The target was a STAS domain-containing protein from Streptomyces.

Target sequence: MDATEPIVLVVRGRLAMADTARLCEELTVQITTRGAADGTGAIGEAICDVGGLVRPDLVAVNTLARLHLTARRHGLRLRLRGADRELHLLLGLVGLSVLAEEARP

Starting nanobody (VHH), numbered sequentially like the target: QVQLQESGGGLVQAGGSLRLTCALSERIFRFNALGWFRQPPGKEREFVASLRLANGDTHYTDSVKGRFTISRDNAENTLYLQMNSLKTEDTAVYYCAAQVKITVDPRDEFDYWGQGTQVTVSS

Predicted complex (target, then binder):
């Protein structure tokens, strides 16, 4: 596994407030661990697959916002995969629609 | 390519102990979690234990809690499962597994698997 592979987070079911801190902690550890091992510092991407998210709500939006900020603090771009129309619209209302844009080949 | 290779299985009497070893082909800190699963005869593969590398947290299925211990050796790229007070129902093929993806439930979405090692507990 090399430094060019994105960090992937997978969300299934409903998100709880306790999940927010844990997911951000794990993302931070993966970012710092990969940076230390590879020594590059190149800007990369993290992908959050939300196709399994049940009932997007305020907790889900808050979690995604915090993951976005965590990634951005470390120079990574967070992208969503599998966001439905409702989640996309909710993200747009809070100024996070950039997360729902799909990467083009 | 990530490869996992289990060893340490065998035949043991009930009440006995075994230590399973899993050799990893990649540096251990590249993973989010490491775990052990088992498949009893005629049953589906089931979760046994996991270790989250970010903070060292461990999780165990209820039937092995207090009897099994998951651990690792970062320098040797090795995961262990110490199995004490073995019971006949612990008879299964045991698999080690590695998770790269970050998941809401650390027991979900293991990406890489070993080939398995047989543990047989006789009465």
């Amino acid at each position: 596994m090399d430094a060019t592979e994105p960090i992937v987070l997978v969300v299934r079911g409903r998100l709880a407030m306790a999940d927010t801190a844990r997911l951000c902690e794990e993302l931070t550890v993966q970012i710092t661990t990969r940076g230390a091992a590879d020594g590059t510092g190149a800007i990369g991407e993290a992908i959050c697959d939300v196709g399994g998210l049940v009932r997007p709500d305020l907790v889900a939006v808050n979690t995604l916002a915090r993951l976005h900020l965590t990634a951005r603090r470390h120079g990574l771009r967070l992208r969503l995969r599998g966001a439905d129309r409702e989640l996309h619209l909710l993200l747009g209302l809070v100024g996070l629609s950039v997360l729902a844009e799909e990467a083009r080949p | 390519q990530v490869q996992l290779q289990e060893s340490g299985g065998g035949l043991v009497q009930a009440g006995g102990s075994l230590r399973l070893t899993c050799a990893l082909s990649e540096r251990i800190f590249r993973f989010n979690a490491l775990g052990w699963f088992r498949q009893p005869p005629g049953k589906e593969r089931e979760f046994v234990a996991s270790l989250r590398l970010a903070n060292g947290d461990t999780h165990y299925t209820d039937s092995v809690k207090g009897r099994f211990t998951i651990s690792r050796d970062n320098a040797e790229n090795t995961l262990y499962l110490q199995m004490n007070s073995l019971k006949t129902e612990d008879t299964a093929v045991y698999y080690c597994a590695a998770q790269v993806k970050i998941t809401v439930d650390p027991r979900d979405e293991f990406d890489y698997w070993g080939q398995g090692t047989q543990v047989t507990v006789s009465s």

All structures and effects described here were computed, and none was confirmed by experiment.

Binding-wise, the D108E+E109D variant was predicted to be unchanged. In CDR3, the shorter D109 kept the salt bridge that E109 had made with target R12, while position 108 had no stable contact with either side chain. Retaining the charge apparently sufficed here, and the starting design remained the parent sequence.

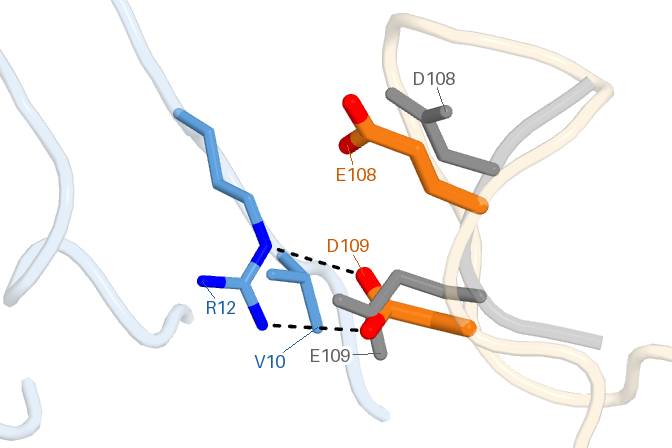
Close-up of D108E+E109D with target V10 and R12, showing old side chains in gray, new ones in orange and target residues in blue. Only one of the repeated predictions is pictured each time, with dashes for its possible hydrogen bonds; a bond that most other predictions lack is treated as absent in the text.

K101R, in CDR3, was flagged as probably neutral for predicted affinity. Arginine lay against V8 and V10 of the target strand as lysine had, plausibly because both offer valines a long aliphatic stem. A hydrogen bond from binder E26 to the backbone of target M1 disappeared without evident cost. K101 was retained.

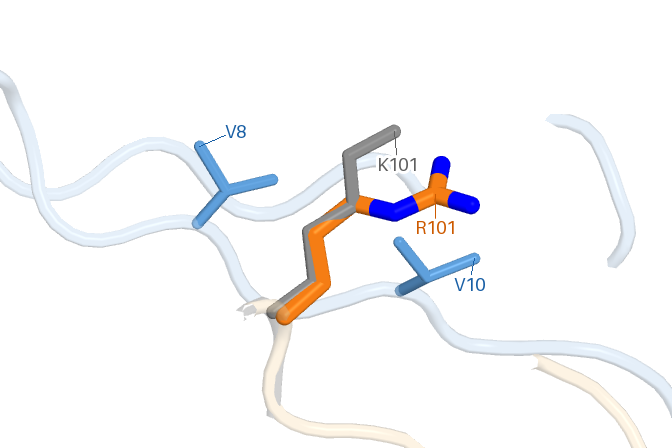
Close-up of K101R with target V8 and V10.

For the E26I+F29P+L53T+V100G variant, predicted affinity rose relative to the parent sequence. In CDR1, I26 traded the hydrogen bond to target M1 for a glancing contact, and P29 exchanged phenylalanine's packing against target T33 and A37 for a backbone hydrogen bond to target Q30. G100 in CDR3 gave up valine's contacts with M1 and Q30, and position 53 in CDR2 made no stable contact before or after. A rigid proline and a flexible glycine may have helped the loops settle, but no edit could be credited individually. This variant became the parent sequence.

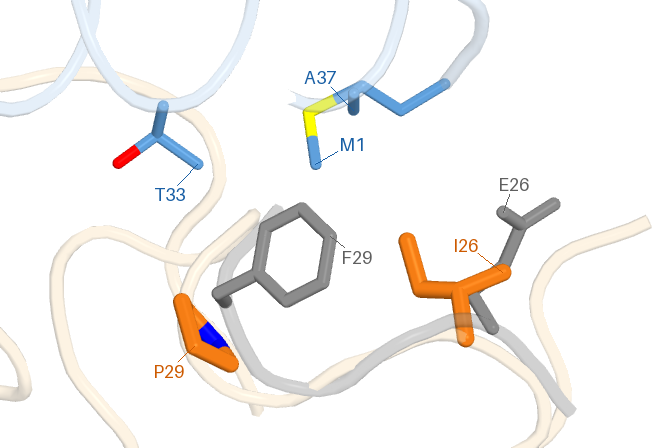
Close-up of E26I and F29P with target M1, T33 and A37.

Modelled binding after F31L was worse than that of the parent sequence. F31 in CDR1 had only grazed target Q30, yet with leucine the complex could not be placed reliably. So light a contact did not explain the loss, although the aromatic ring may have supported the loop's shape. The edit was dropped.

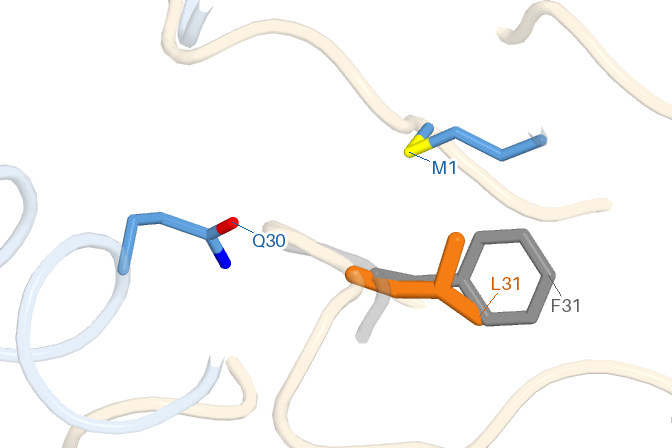
Close-up of F31L with target M1 and Q30.

The interaction made by the T103V+D105N variant was predicted to gain strength. In CDR3, T103 had brushed target V10, L23 and E26, whereas V103 hydrogen-bonded through its backbone to target R22. D105 had lacked a stable contact, but N105 rested against target R12 and hydrogen-bonded with it, including to its backbone. Binder V104 also gained backbone pairing with R12, and binder N32 a hydrogen bond to target E26, although binder I102 lost its packing against Q30. Valine favors extended backbones and asparagine can both donate and accept hydrogen bonds, so either could have improved the fit along the target strand. Both were carried forward.

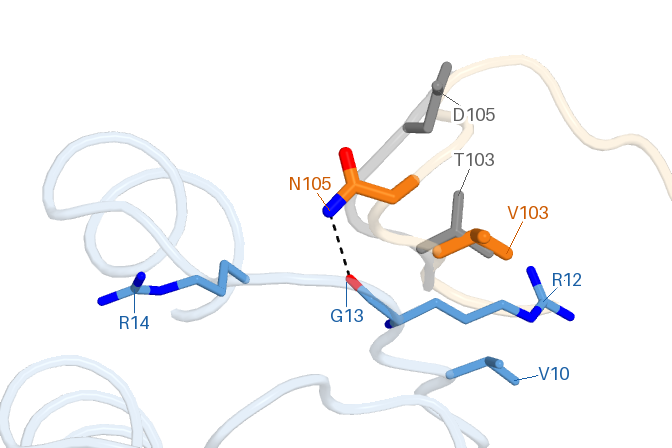
Close-up of T103V+D105N with target V10, R12, G13 and R14.

In binding terms, the N55L variant was predicted to be impaired. Both side chains at this CDR2 position only skimmed target E25, whose charge offers leucine little. Elsewhere, binder V104 gained contact with target V11 but lost its backbone pairing with R12, binder N105 no longer rested against R12, and binder N32 lost its bond to target E26. The cost therefore seemed largely indirect, and N55 was kept.

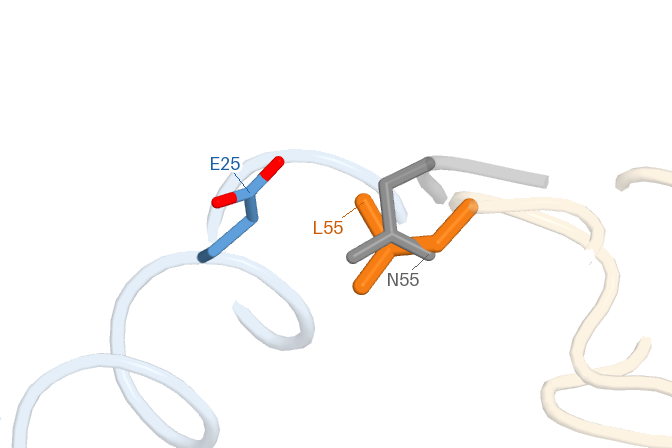
Close-up of N55L with target E25.

Q99R+D108E was flagged for a predicted gain in affinity. Neither CDR3 position held a stable target contact before or after, and binder V104 merely exchanged its backbone pairing with target R12 for packing against V11. These contacts did not account for the gain. D108E had earlier appeared in a neutral variant, but with a different partner edit and parent, so Q99R could not be singled out. Both edits entered the parent sequence.

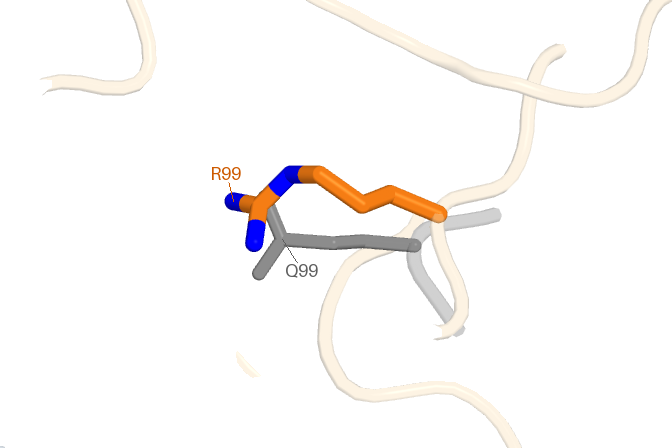
Close-up of Q99R, with no target residue near enough to be drawn.

For the R30N+V103I variant, predicted affinity fell sharply. R30 in CDR1 had hydrogen-bonded to the backbone of target D2 and lain against target R34 despite their like charges, while binder V103 had made its backbone bond to R22. The variant yielded no dependable binding geometry. Asparagine may have lacked the reach, or isoleucine may have crowded CDR3, and neither was adopted.

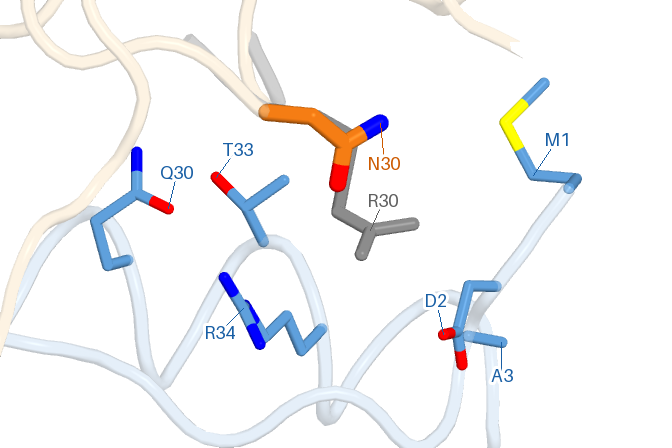
Close-up of R30N, superimposed on the parent's pose, with target M1, D2, A3, Q30, T33 and R34.

Computed binding after R27K+R52D+I102T+N105I was far worse than that of the parent sequence, and no reliable pose emerged. Binder R27 had only grazed target T33, but the other positions were well engaged. R52 in CDR2 had formed a salt bridge with target E26 and lain against R22. I102 had paired its backbone with target V8 and V10 while its side chain nestled among L9, E26 and L27, and binder N105 had bonded to the R12 backbone. Aspartate would be expected to repel E26, threonine to fill a largely hydrophobic site poorly, and isoleucine to forfeit asparagine's side-chain hydrogen bonding. Their contributions could not be separated, and all were discarded.

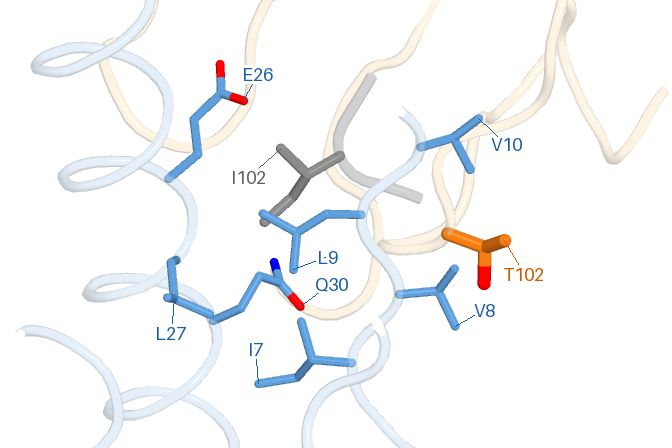
Close-up of I102T, superimposed on the parent's pose, with target I7, V8, L9, V10, E26, L27 and Q30.

The interaction made by the N32K variant was predicted to lose much of its strength. N32 in CDR1 had hydrogen-bonded to target E26, and with lysine the binding mode became uncertain. Although a positive charge might seem suited to a glutamate, the longer side chain probably did not fit where the compact amide had. N32 stayed.

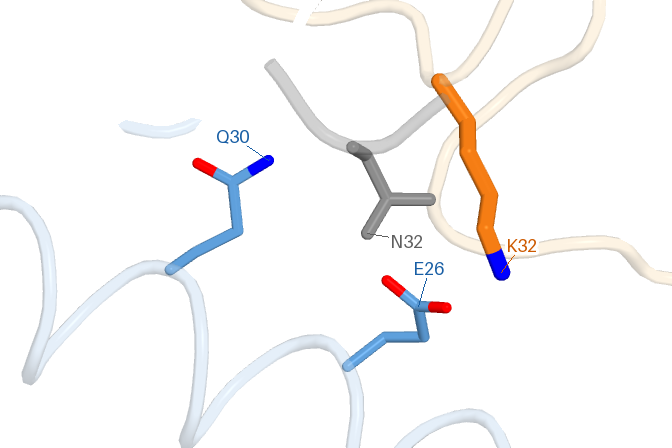
Close-up of N32K with target E26 and Q30.

Binding-wise, the R27N+A54S variant was modelled as impaired. N27 in CDR1 lost arginine's marginal contact with target T33, while S54 in CDR2 still sat against target V29, as alanine had. A hydroxyl beside that nonpolar side chain may have been unfavorable, but the contact changes were too small to assign a cause. The parent sequence was retained.

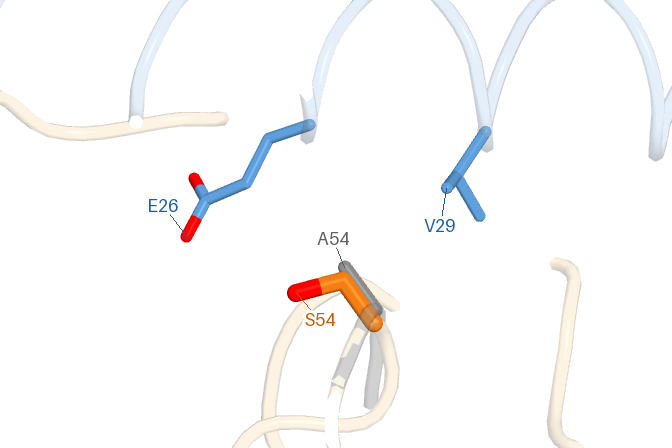
Close-up of A54S with target E26 and V29.

I26L+P29F was flagged for a large predicted loss of affinity. Binder I26 had by then been resting against target M1, a contact that leucine did not hold. F29 kept the backbone bond to target Q30 and regained the starting design's packing against T33, so an added contact was no guarantee of improvement. Losing the M1 contact or proline's restraint on CDR1 could have been responsible, and neither edit was kept.

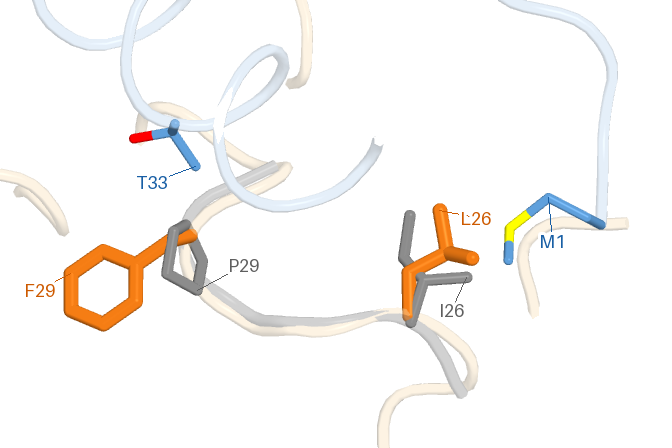
Close-up of I26L+P29F with target M1 and T33.

For the K101D variant, predicted affinity dropped far below that of the parent sequence. The binder adopted a different pose, in which D101 paired its backbone with target R12 instead of covering V8 and V10. Since arginine had been tolerated, this position appeared to need a long aliphatic stem, a positive charge or both, and aspartate has neither. The edit was rejected.

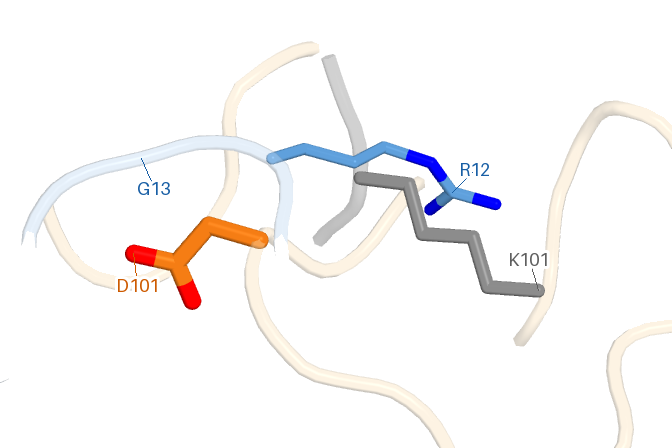
Close-up of K101D with target R12 and G13, with the parent binder superimposed on the new pose.

Predicted binding after A33G was better than that of the parent sequence. Neither residue at this CDR1 position made a stable target contact. Binder E109 gained packing against target V10, whereas binder R30 lost its bond to D2 and binder V104 lost both its backbone pairing with V10 and its contact with L15. These shifts did not clearly explain the gain, though removing a methyl group may have let the neighboring loops reseat. The edit was carried forward.

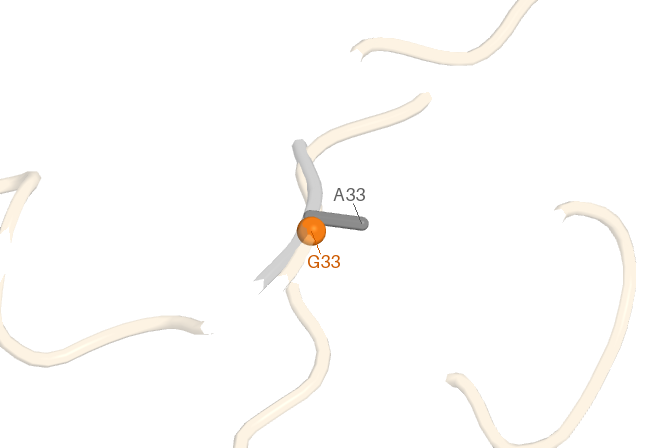
Close-up of A33G, with no target residue near enough to be drawn.

The interaction made by the R52Y+K101P variant was predicted to weaken greatly, and the complex could not be modelled with confidence. Tyrosine could not reproduce the salt bridge from binder R52 to target E26. Proline removed the long side chain that had covered target V8 and V10, and may also have distorted the backbone next to binder I102. Either edit could have sufficed, and both were dropped.

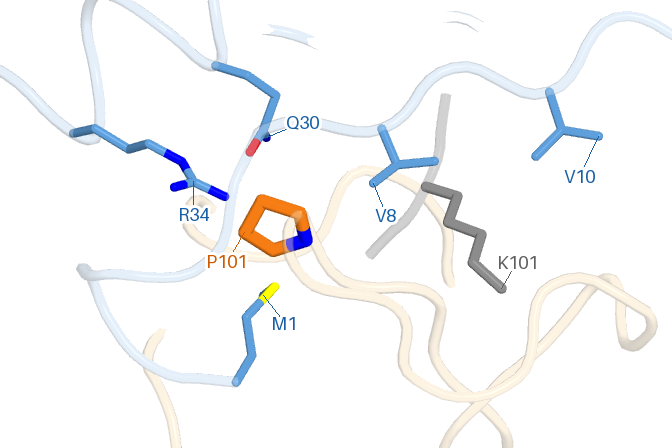
Close-up of K101P, superimposed on the parent's pose, with target M1, V8, V10, Q30 and R34.

In binding terms, the I26E+G100A+V103T+E109D variant was predicted to be impaired. Binder positions 26 and 100 grazed target M1 both before and after, T103 kept the backbone bond to R22, and binder R30 gained contact with M1. D109 preserved the salt bridge with target R12 but lost glutamate's packing against V10. That loss may have mattered, as E109 had not made this contact when the same edit appeared in a neutral variant. However, the reversions at 26 and 103 or the added methyl at 100 could equally have contributed. The parent sequence stood.

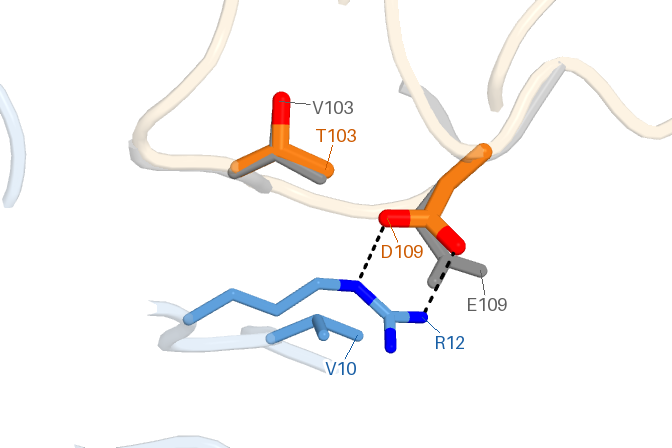
Close-up of V103T and E109D with target V10 and R12.

The best design overall carried E26I+F29P+A33G+L53T+Q99R+V100G+T103V+D105N+D108E. It had a confidently modelled interface and was predicted to bind far better than the starting design.

Final sequence: QVQLQESGGGLVQAGGSLRLTCALSIRIPRFNGLGWFRQPPGKEREFVASLRTANGDTHYTDSVKGRFTISRDNAENTLYLQMNSLKTEDTAVYYCAARGKIVVNPREEFDYWGQGTQVTVSS

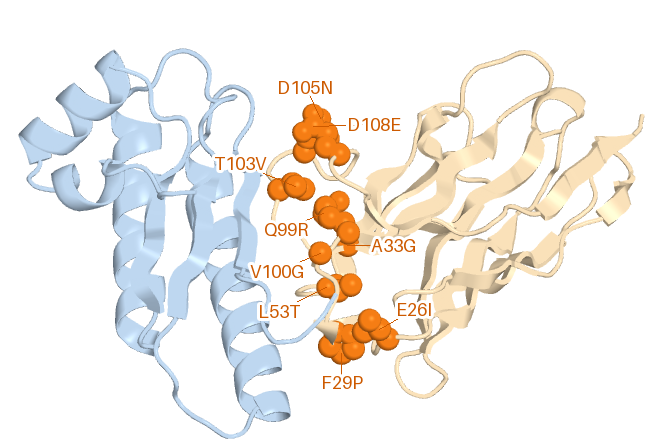
The final complex, with the target in pale blue, the binder in pale orange and side chains that differ from the start as orange spheres.

Overall, the predictions favored a CDR3 running along the target strand, with I102 pairing its backbone with target V8 and V10 and setting a hydrophobic side chain against L9, E26, L27 and Q30. Beside it, they favored lysine or arginine at binder position 101 over target V8 and V10, and valines at 103 and 104, whose backbones bonded to target R22 while V104 also contacted V11. Target R12 was met by acidic side chains, with binder E108 and E109 forming salt bridges in the final model and E109 also reaching V10. On the target helix, the preferred arrangement placed binder R52 against E26, a small nonpolar A54 against V29 and the P29 backbone against Q30, while binder V2 and F31 contacted target M1. Binder G33 was also favored despite making no stable contact.

The predictions argued against aspartate at binder position 101, lysine at 32 and leucine at 31 or 55, each unfavorable on its own. Replacing binder I26, R27, P29, R30, R52, A54, I102, V103 or N105 fared poorly only in combinations, so the case for preserving each of those was less certain.